Redesigning a minibinder against a stress-response A/B barrel protein

The target is a stress-response A/B barrel domain-containing protein from leotiomyceta, or possibly one domain of it: MAPITRVTMIKLREEDIDMALKGFETFAKTQTKEGKPYILSMEAGPARGSVRDQGYTFVTKSVFTCVDDQKFYEDKCPAHQEYKTFLKENTSGVSGLISVNFEPSCSFSI

The starting binder, the first lead, has 64 residues: SLQEVMRELDRMNARMTTMERQIRAKENGEPDGETDYSLDELRRMLRIIKREFKRLSPILLKRL

Backbone model:
């Protein structure tokens, strides 16, 4: 089974970014599958801004062991469902969303 | 379509940004340019469109 990386970009109003980060921290600390944490890596942050960002302001990156875990994230993960509810209740809303999943074919680091 | 929802939400967000700028200009005594609306009217209009934006945004949040 190959690992899956998911990148999500969201158009949030600037005043909502800090709240979205707070909710993501809770999500990261509470995510479980069968009683155990299952998401290998989670990062989120405000976009640094550029002429090419198309108005996206908030980005998350999550790494899963396999596609089955990525599907559990989308379909059944209670912490993920709670994060969606948190965003609905604690922000003015989102006006854009892009999510992509991929298997890393190249990986380099220094 | 999901793209049509995103376009509508983008349009609402642009309107909110414009009304917020006009409200700030009126509060600061600066020329607000081309609006005939009073400060109270702008505040009311902004509340209405923010409420509608918040009602429609969950369509996108389901896909998160």
């Amino acid at each position: 089974m190959a690992p899956i990386t998911r990148v999500t970009m969201i158009k949030l109003r600037e005043e909502d970014i800090d709240m979205a980060l707070k909710g993501f921290e809770t999500f990261a600390k509470t995510q479980t599958k069968e009683g155990k944490p299952y998401i290998l890596s989670m990062e989120a942050g405000p976009a640094r801004g550029s002429v090419r960002d198309q108005g996206y302001t908030f980005v998350t990156k999550s790494v899963f062991t396999c596609v089955d875990d990525q599907k559990f994230y989308e379909d059944k993960c209670p912490a993920h469902q709670e994060y969606k509810t948190f965003l609905k209740e604690n922000t003015s809303g989102v006006s854009g969303l892009i999510s992509v999943n991929f298997e890393p074919s190249c990986s380099f680091s220094i | 379509s999901l793209q049509e929802v995103m376009r509508e939400l983008d349009r609402m967000n642009a309107r909110m940004t414009t009304m917020e700028r006009q409200i700030r200009a009126k509060e600061n005594g600066e020329p607000d340019g081309e609006t005939d609306y009073s400060l109270d009217e702008l505040r009311r209009m902004l509340r209405i469109i923010k409420r509608e934006f918040k009602r429609l945004s969950p369509i996108l949040l389901k896909r998160l």

The binder's two helices lie along target residues Thr91 to Gly96. The first also reaches target Lys11 and Arg13, while the second ends beside target Lys84, Leu87 and Lys88. All structures and outcomes here are computed, not measured, with each effect judged by comparing predicted interfaces. Replacements always refer to the binder.

What does Asp10Ser/Lys62Ala do, given that Asp10 forms a salt bridge with target Lys11 and the Lys62 backbone hydrogen-bonds to target Lys84? Predicted affinity stays about level, and the starting design remains the current lead. Ser10 only grazes the target and Ala62 keeps the backbone bond, suggesting that the salt bridge is dispensable.

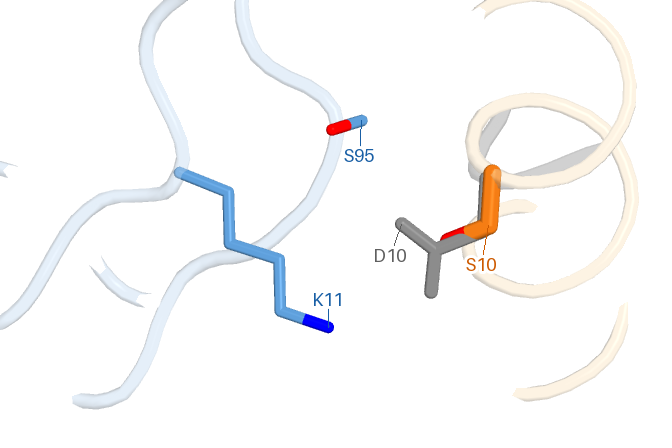
Asp10Ser is shown with the old side chain in gray, the new one in orange, and target Lys11 and Ser95 in blue. Only one of the repeated predictions is pictured each time, with dashes for its possible hydrogen bonds; a bond that most other predictions lack is treated as absent in the text.

How does Met6His/Asn13His fare, where Met6 rests on target Gly96 and Asn13 hydrogen-bonds to target Arg13? Computed binding goes down. His6 touches target Gly96 and Leu97, and His13 meets target Arg13 and Ser95 without the hydrogen bond. That loss, or the greater polarity at position 6, may be responsible.

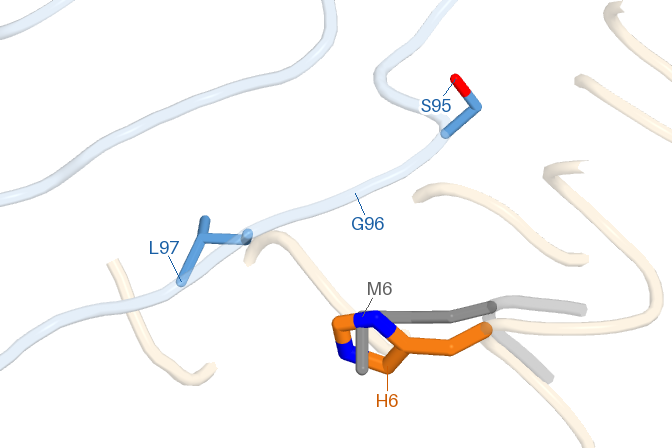
Met6His is shown beside target Ser95, Gly96 and Leu97.

What about Lys62Asp, which reverses the charge of the residue whose backbone bonds to target Lys84? Predicted affinity rises, and this variant becomes the current lead. Asp62 keeps that bond and adds a salt bridge to target Lys88. An acid probably suits these two target lysines better than another positive charge does.

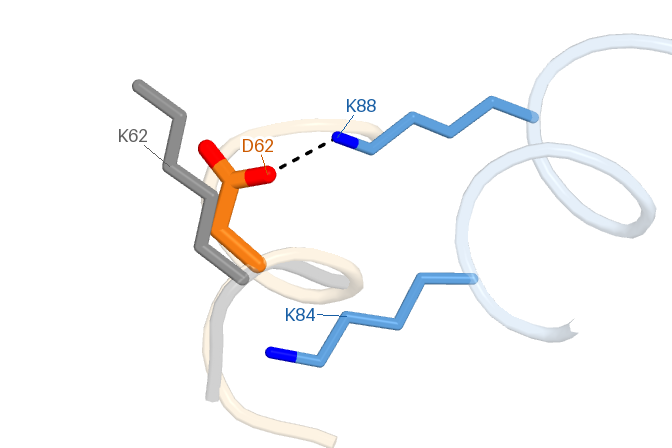
Lys62Asp appears with target Lys84 and Lys88.

What follows from Leu9Ala/Arg47Ala/Pro58Ala, when Leu9 touches target Ser95, Arg47 has no lasting contact and Pro58 touches target Lys88? The modelled interaction gets stronger, so all three join Asp62 in the current lead. Ala9 and Ala58 keep the same partners. Binder Asp10 and Thr17 gain hydrogen bonds to target Ser95 and Arg13, respectively, and binder Glu20 no longer sits near the like charge of target Glu15. Removing proline may relax the second helix, though this variant cannot separate the three replacements.

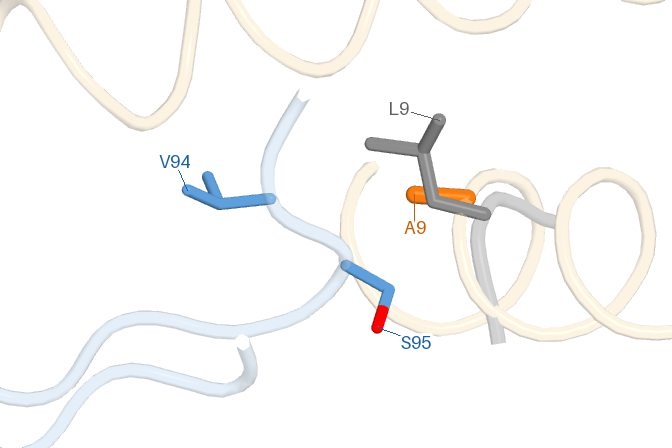
Leu9Ala is drawn with target Val94 and Ser95.

Does Leu61Ile matter, where leucine nestles against target Leu87, Lys88 and Val94? Computed binding hardly moves, and leucine stays. Ile61 keeps those partners and adds target Lys84, but binder Leu64 loses target Tyr83 and Lys84, perhaps an even trade.

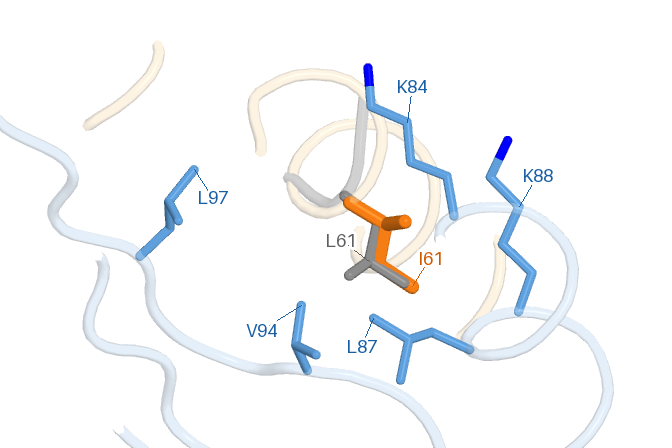
Leu61Ile sits among target Lys84, Leu87, Lys88, Val94 and Leu97.

What does Asp10Ser do alone, now that Asp10 bonds to both target Lys11 and Ser95? Predicted affinity is essentially unchanged, so the current lead stands. Ser10 gives up the salt bridge but hydrogen-bonds to the backbone of target Ser95, again implying that the charge is optional.

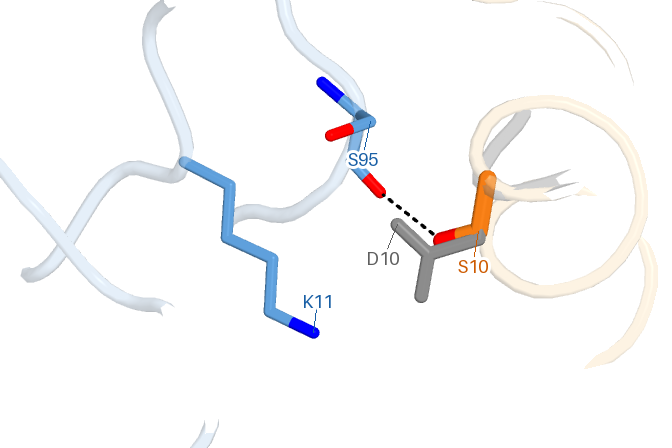
Asp10Ser is shown near target Lys11 and Ser95.

How does Ala9Val/Met16Phe/Phe53Met compare, given that Ala9 touches target Ser95, Met16 grazes target Arg13 and Phe53 covers target Ser92 to Ser95? It is expected to be a much weaker binder. Val9 keeps its contact, but neither Phe16 nor Met53 settles on the target, and binder Asp10 and Asn13 lose their polar bonds. Losing the flat ring over the target loop is one plausible cause.

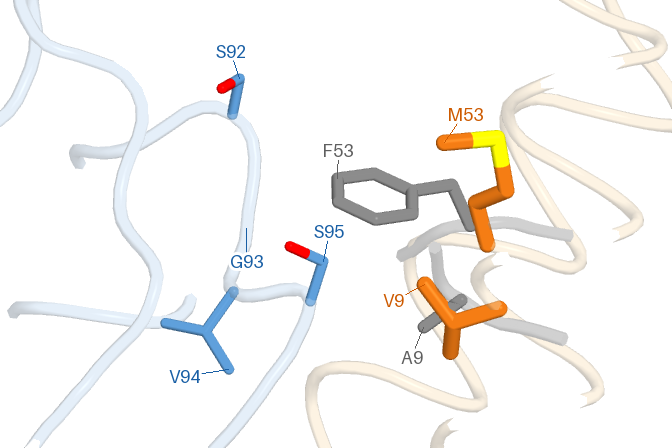
Phe53Met and Ala9Val appear with target Ser92, Gly93, Val94 and Ser95.

What happens with Ala9Leu/Leu61Tyr, where Ala9 meets target Ser95 and Leu61 meets target Leu87, Lys88 and Val94? Predicted affinity falls sharply. Leu9 still touches target Ser95, and Tyr61 adds hydrogen bonds to target Thr91 and Gly93, yet binder Thr17, Ala58 and Leu64 each lose a contact. The larger side chains may push their neighbours out of place.

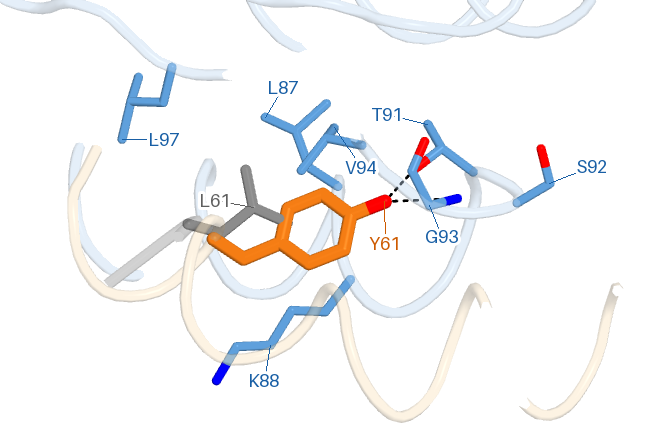
Leu61Tyr is shown with target residues including Leu87, Lys88, Thr91, Gly93 and Val94.

What comes of Met6Ile/Thr17Tyr, with Met6 lying on target Gly96 and Thr17 hydrogen-bonded to target Arg13? The pair is predicted to impair binding. Ile6 only brushes the target, Tyr17 leans on target Arg13 without bonding, and binder Asn13 also loses its bond to that arginine. Both looser packing and lost hydrogen bonds could contribute.

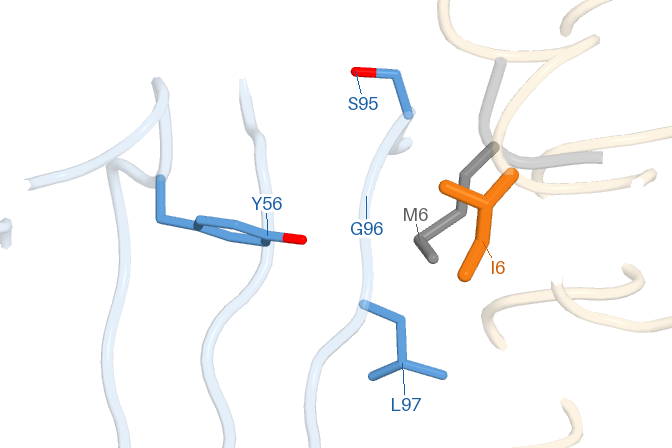
Met6Ile is drawn with target Tyr56, Ser95, Gly96 and Leu97.

How about Ala9Glu/Asp62Ser, where Ala9 touches target Ser95 and Asp62 pairs with target Lys88? The modelled interaction gets weaker. Glu9 keeps its contact and Ser62 the backbone bond, but the salt bridge disappears, as do hydrogen bonds from binder Asp10, Asn13 and Thr17. The cost may be shared between the two helices.

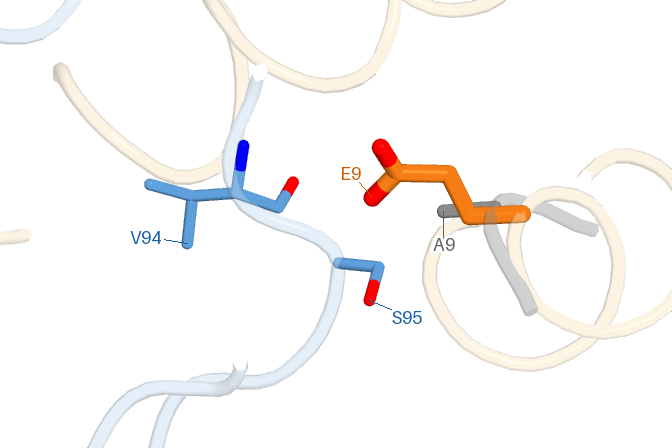
Ala9Glu appears beside target Val94 and Ser95.

What does Phe53Trp/Lys54Tyr/Leu60Val do, when Phe53 covers target Ser92 to Ser95, Lys54 bonds to the backbone of target Lys88 and Thr91, and Leu60 lies along target Val94 to Gly96? Computed binding goes down steeply. Trp53 stays on the loop, Tyr54 trades the backbone bonds for contact with target Ser92, and Val60 shifts from target Ser95 to Leu97. Binder Thr17 and Glu20 also release target Arg13, suggesting a disturbance across the interface.

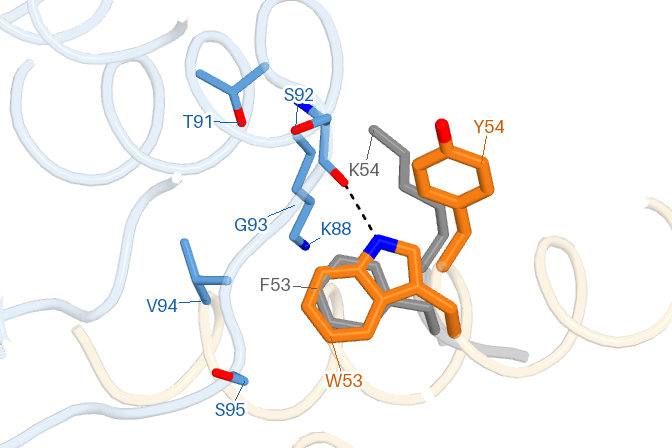
Phe53Trp and Lys54Tyr are shown with target Lys88 and Thr91 to Ser95.

What if Ala58Pro restores the original residue where alanine touches target Lys88? Predicted affinity falls. Pro58 makes the same contact, but binder Thr17 loses its bond to target Arg13, and binder Lys54 moves a backbone bond from target Lys88 to Glu89. Proline cannot donate a helical hydrogen bond and probably distorts the helix, so its removal likely explains at least part of the earlier gain.

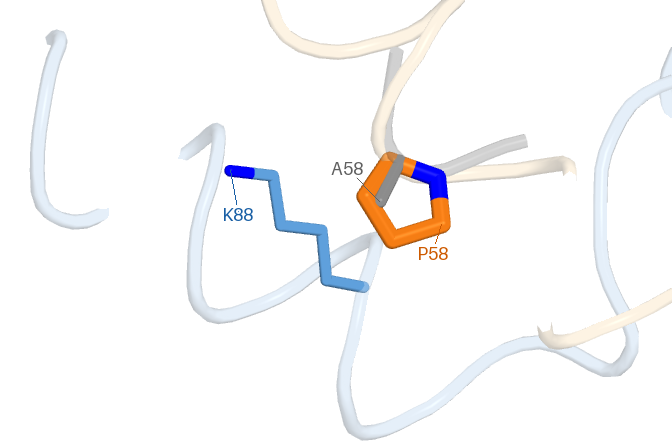
Ala58Pro is drawn next to target Lys88.

And Ala58Pro/Asp62Lys, which changes one residue resting on target Lys88 and another salt-bridged to it? This variant is predicted to impair binding severely. The shifts seen with proline recur, and Lys62 keeps only the backbone bond to target Lys84. The drop exceeds that for proline alone, which supports the value of an acid at position 62.

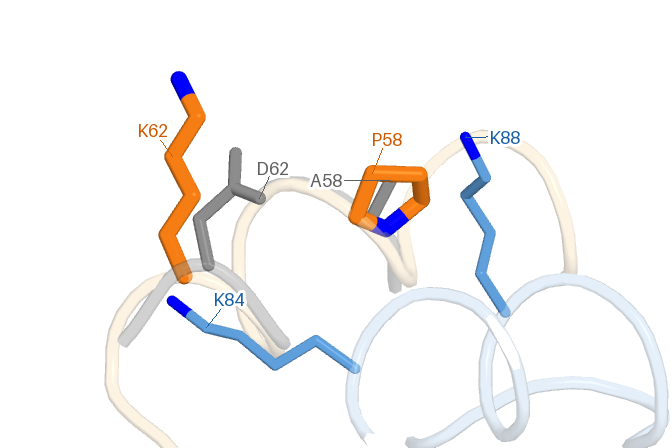
Asp62Lys and Ala58Pro appear with target Lys84 and Lys88.

How does Met6Leu/Ala9Tyr/Leu60Thr fare, replacing three residues that together cover target Val94 to Gly96? The modelled interaction gets far weaker. Leu6 makes only glancing contact, Tyr9 stays on target Ser95, and binder Thr60 touches target Val94 and Leu97 but leaves Ser95 and Gly96. Thinner hydrophobic cover on this strand may be to blame, as may crowding at position 9.

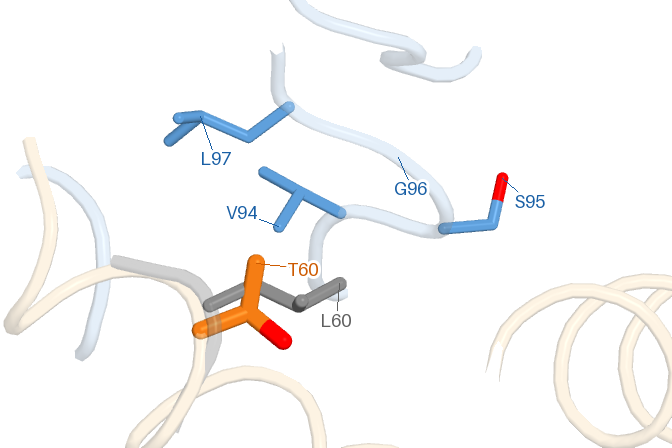
Leu60Thr is shown against target Val94, Ser95, Gly96 and Leu97.

Does Arg63Trp make a difference, where arginine just brushes target Arg6, Leu97 and Ser99? Predicted affinity holds about steady, and the replacement is not kept. Tryptophan skims the same residues, so its ring apparently finds little to settle against.

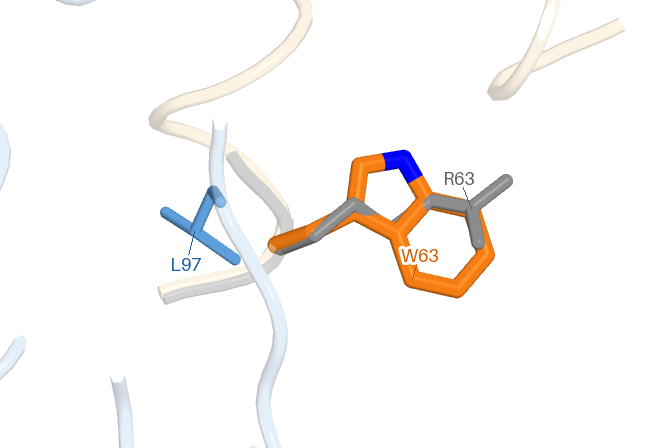
Arg63Trp is drawn near target Leu97.

What about Phe53His, which changes the ring lying over target Ser92 to Ser95? Computed binding is much the same, leaving the current lead in place. His53 rests on target Gly93 and hydrogen-bonds to target Ser95, which may offset its smaller surface.

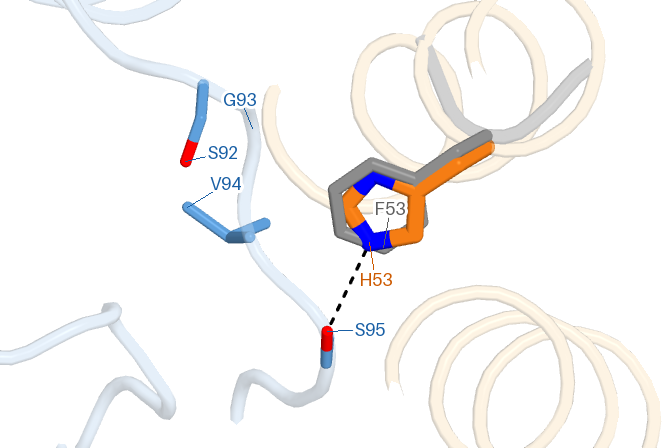
Phe53His appears with target Ser92, Gly93, Val94 and Ser95.

And Phe53Tyr, over that same stretch of target? Predicted affinity shows no clear change, so phenylalanine stays. Tyr53 preserves the packing and adds a hydrogen bond to the backbone of target Ser95. A flat ring seems to matter more here than its polar groups.

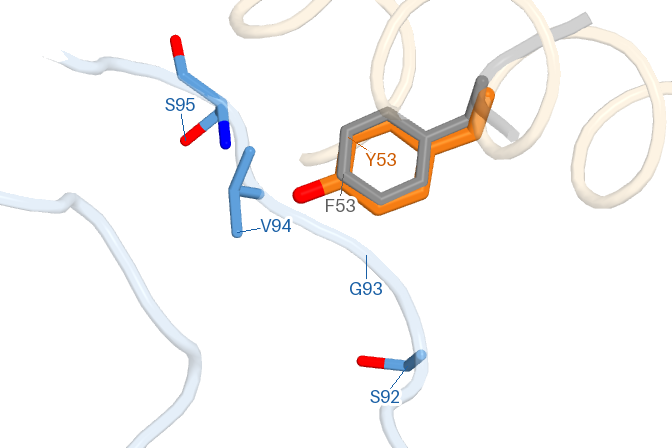
Phe53Tyr is shown with target Ser92, Gly93, Val94 and Ser95.

What does Leu61Ile/Leu64Tyr do, where Leu61 meets target Leu87, Lys88 and Val94, and the terminal Leu64 touches target Tyr83, Lys84 and Leu97 while its backbone bonds to target Arg6 and His80? It is expected to be a stronger binder and becomes the current lead. Ile61 adds target Lys84. Tyr64 keeps leucine's packing, extends it to target Thr8, Ile10, Thr60 and His80, and hydrogen-bonds to target Thr60. Since Leu61Ile alone changes little, the gain probably comes from tyrosine filling this pocket, although the two may cooperate.

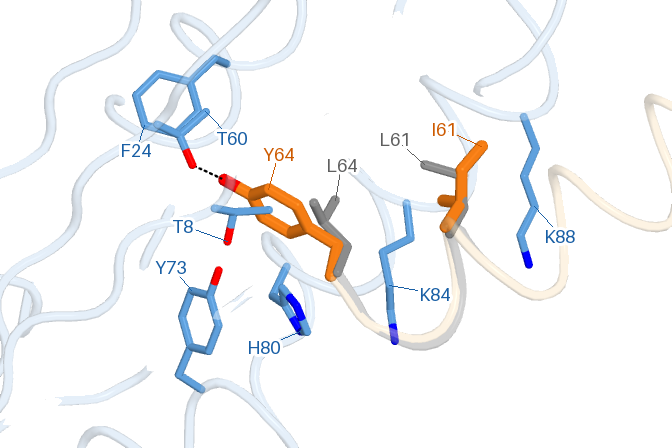
Leu64Tyr and Leu61Ile appear with target Thr8, Phe24, Thr60, Tyr73, His80, Lys84 and Lys88.

The best design overall carries Leu9Ala/Arg47Ala/Pro58Ala/Leu61Ile/Lys62Asp/Leu64Tyr, has a confidently modelled interface, and is predicted to bind far better than the start: SLQEVMREADRMNARMTTMERQIRAKENGEPDGETDYSLDELRRMLAIIKREFKRLSAILIDRY

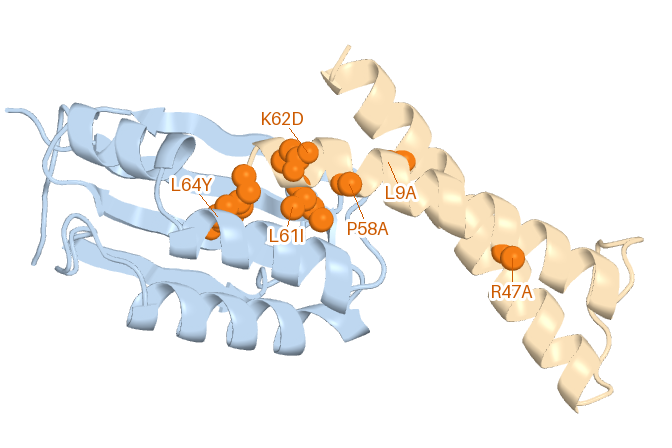
The final complex shows the target in pale blue and the binder in pale orange, with side chains that differ from the start as orange spheres.

What, then, does this target want from a binder? The predictions favor a second helix with alanine at 58, an acid at 62 facing target Lys88, and a terminal tyrosine at 64 reaching target Thr60. Along target Ser92 to Gly96, they accept phenylalanine, tyrosine or histidine at binder position 53 and leucine or isoleucine at 61. On the less direct evidence of combined replacements, they favor keeping binder Met6, Lys54, Leu60 and a small residue at 9, along with Asn13, Thr17 and Glu20 as polar partners for target Arg13. Binder positions 10 and 63 tolerate the replacements tried. The predictions disfavor proline at 58, lysine at 62, and combinations that add bulk at 9 and 61, remove the ring at 53 or shorten the side chain at 60.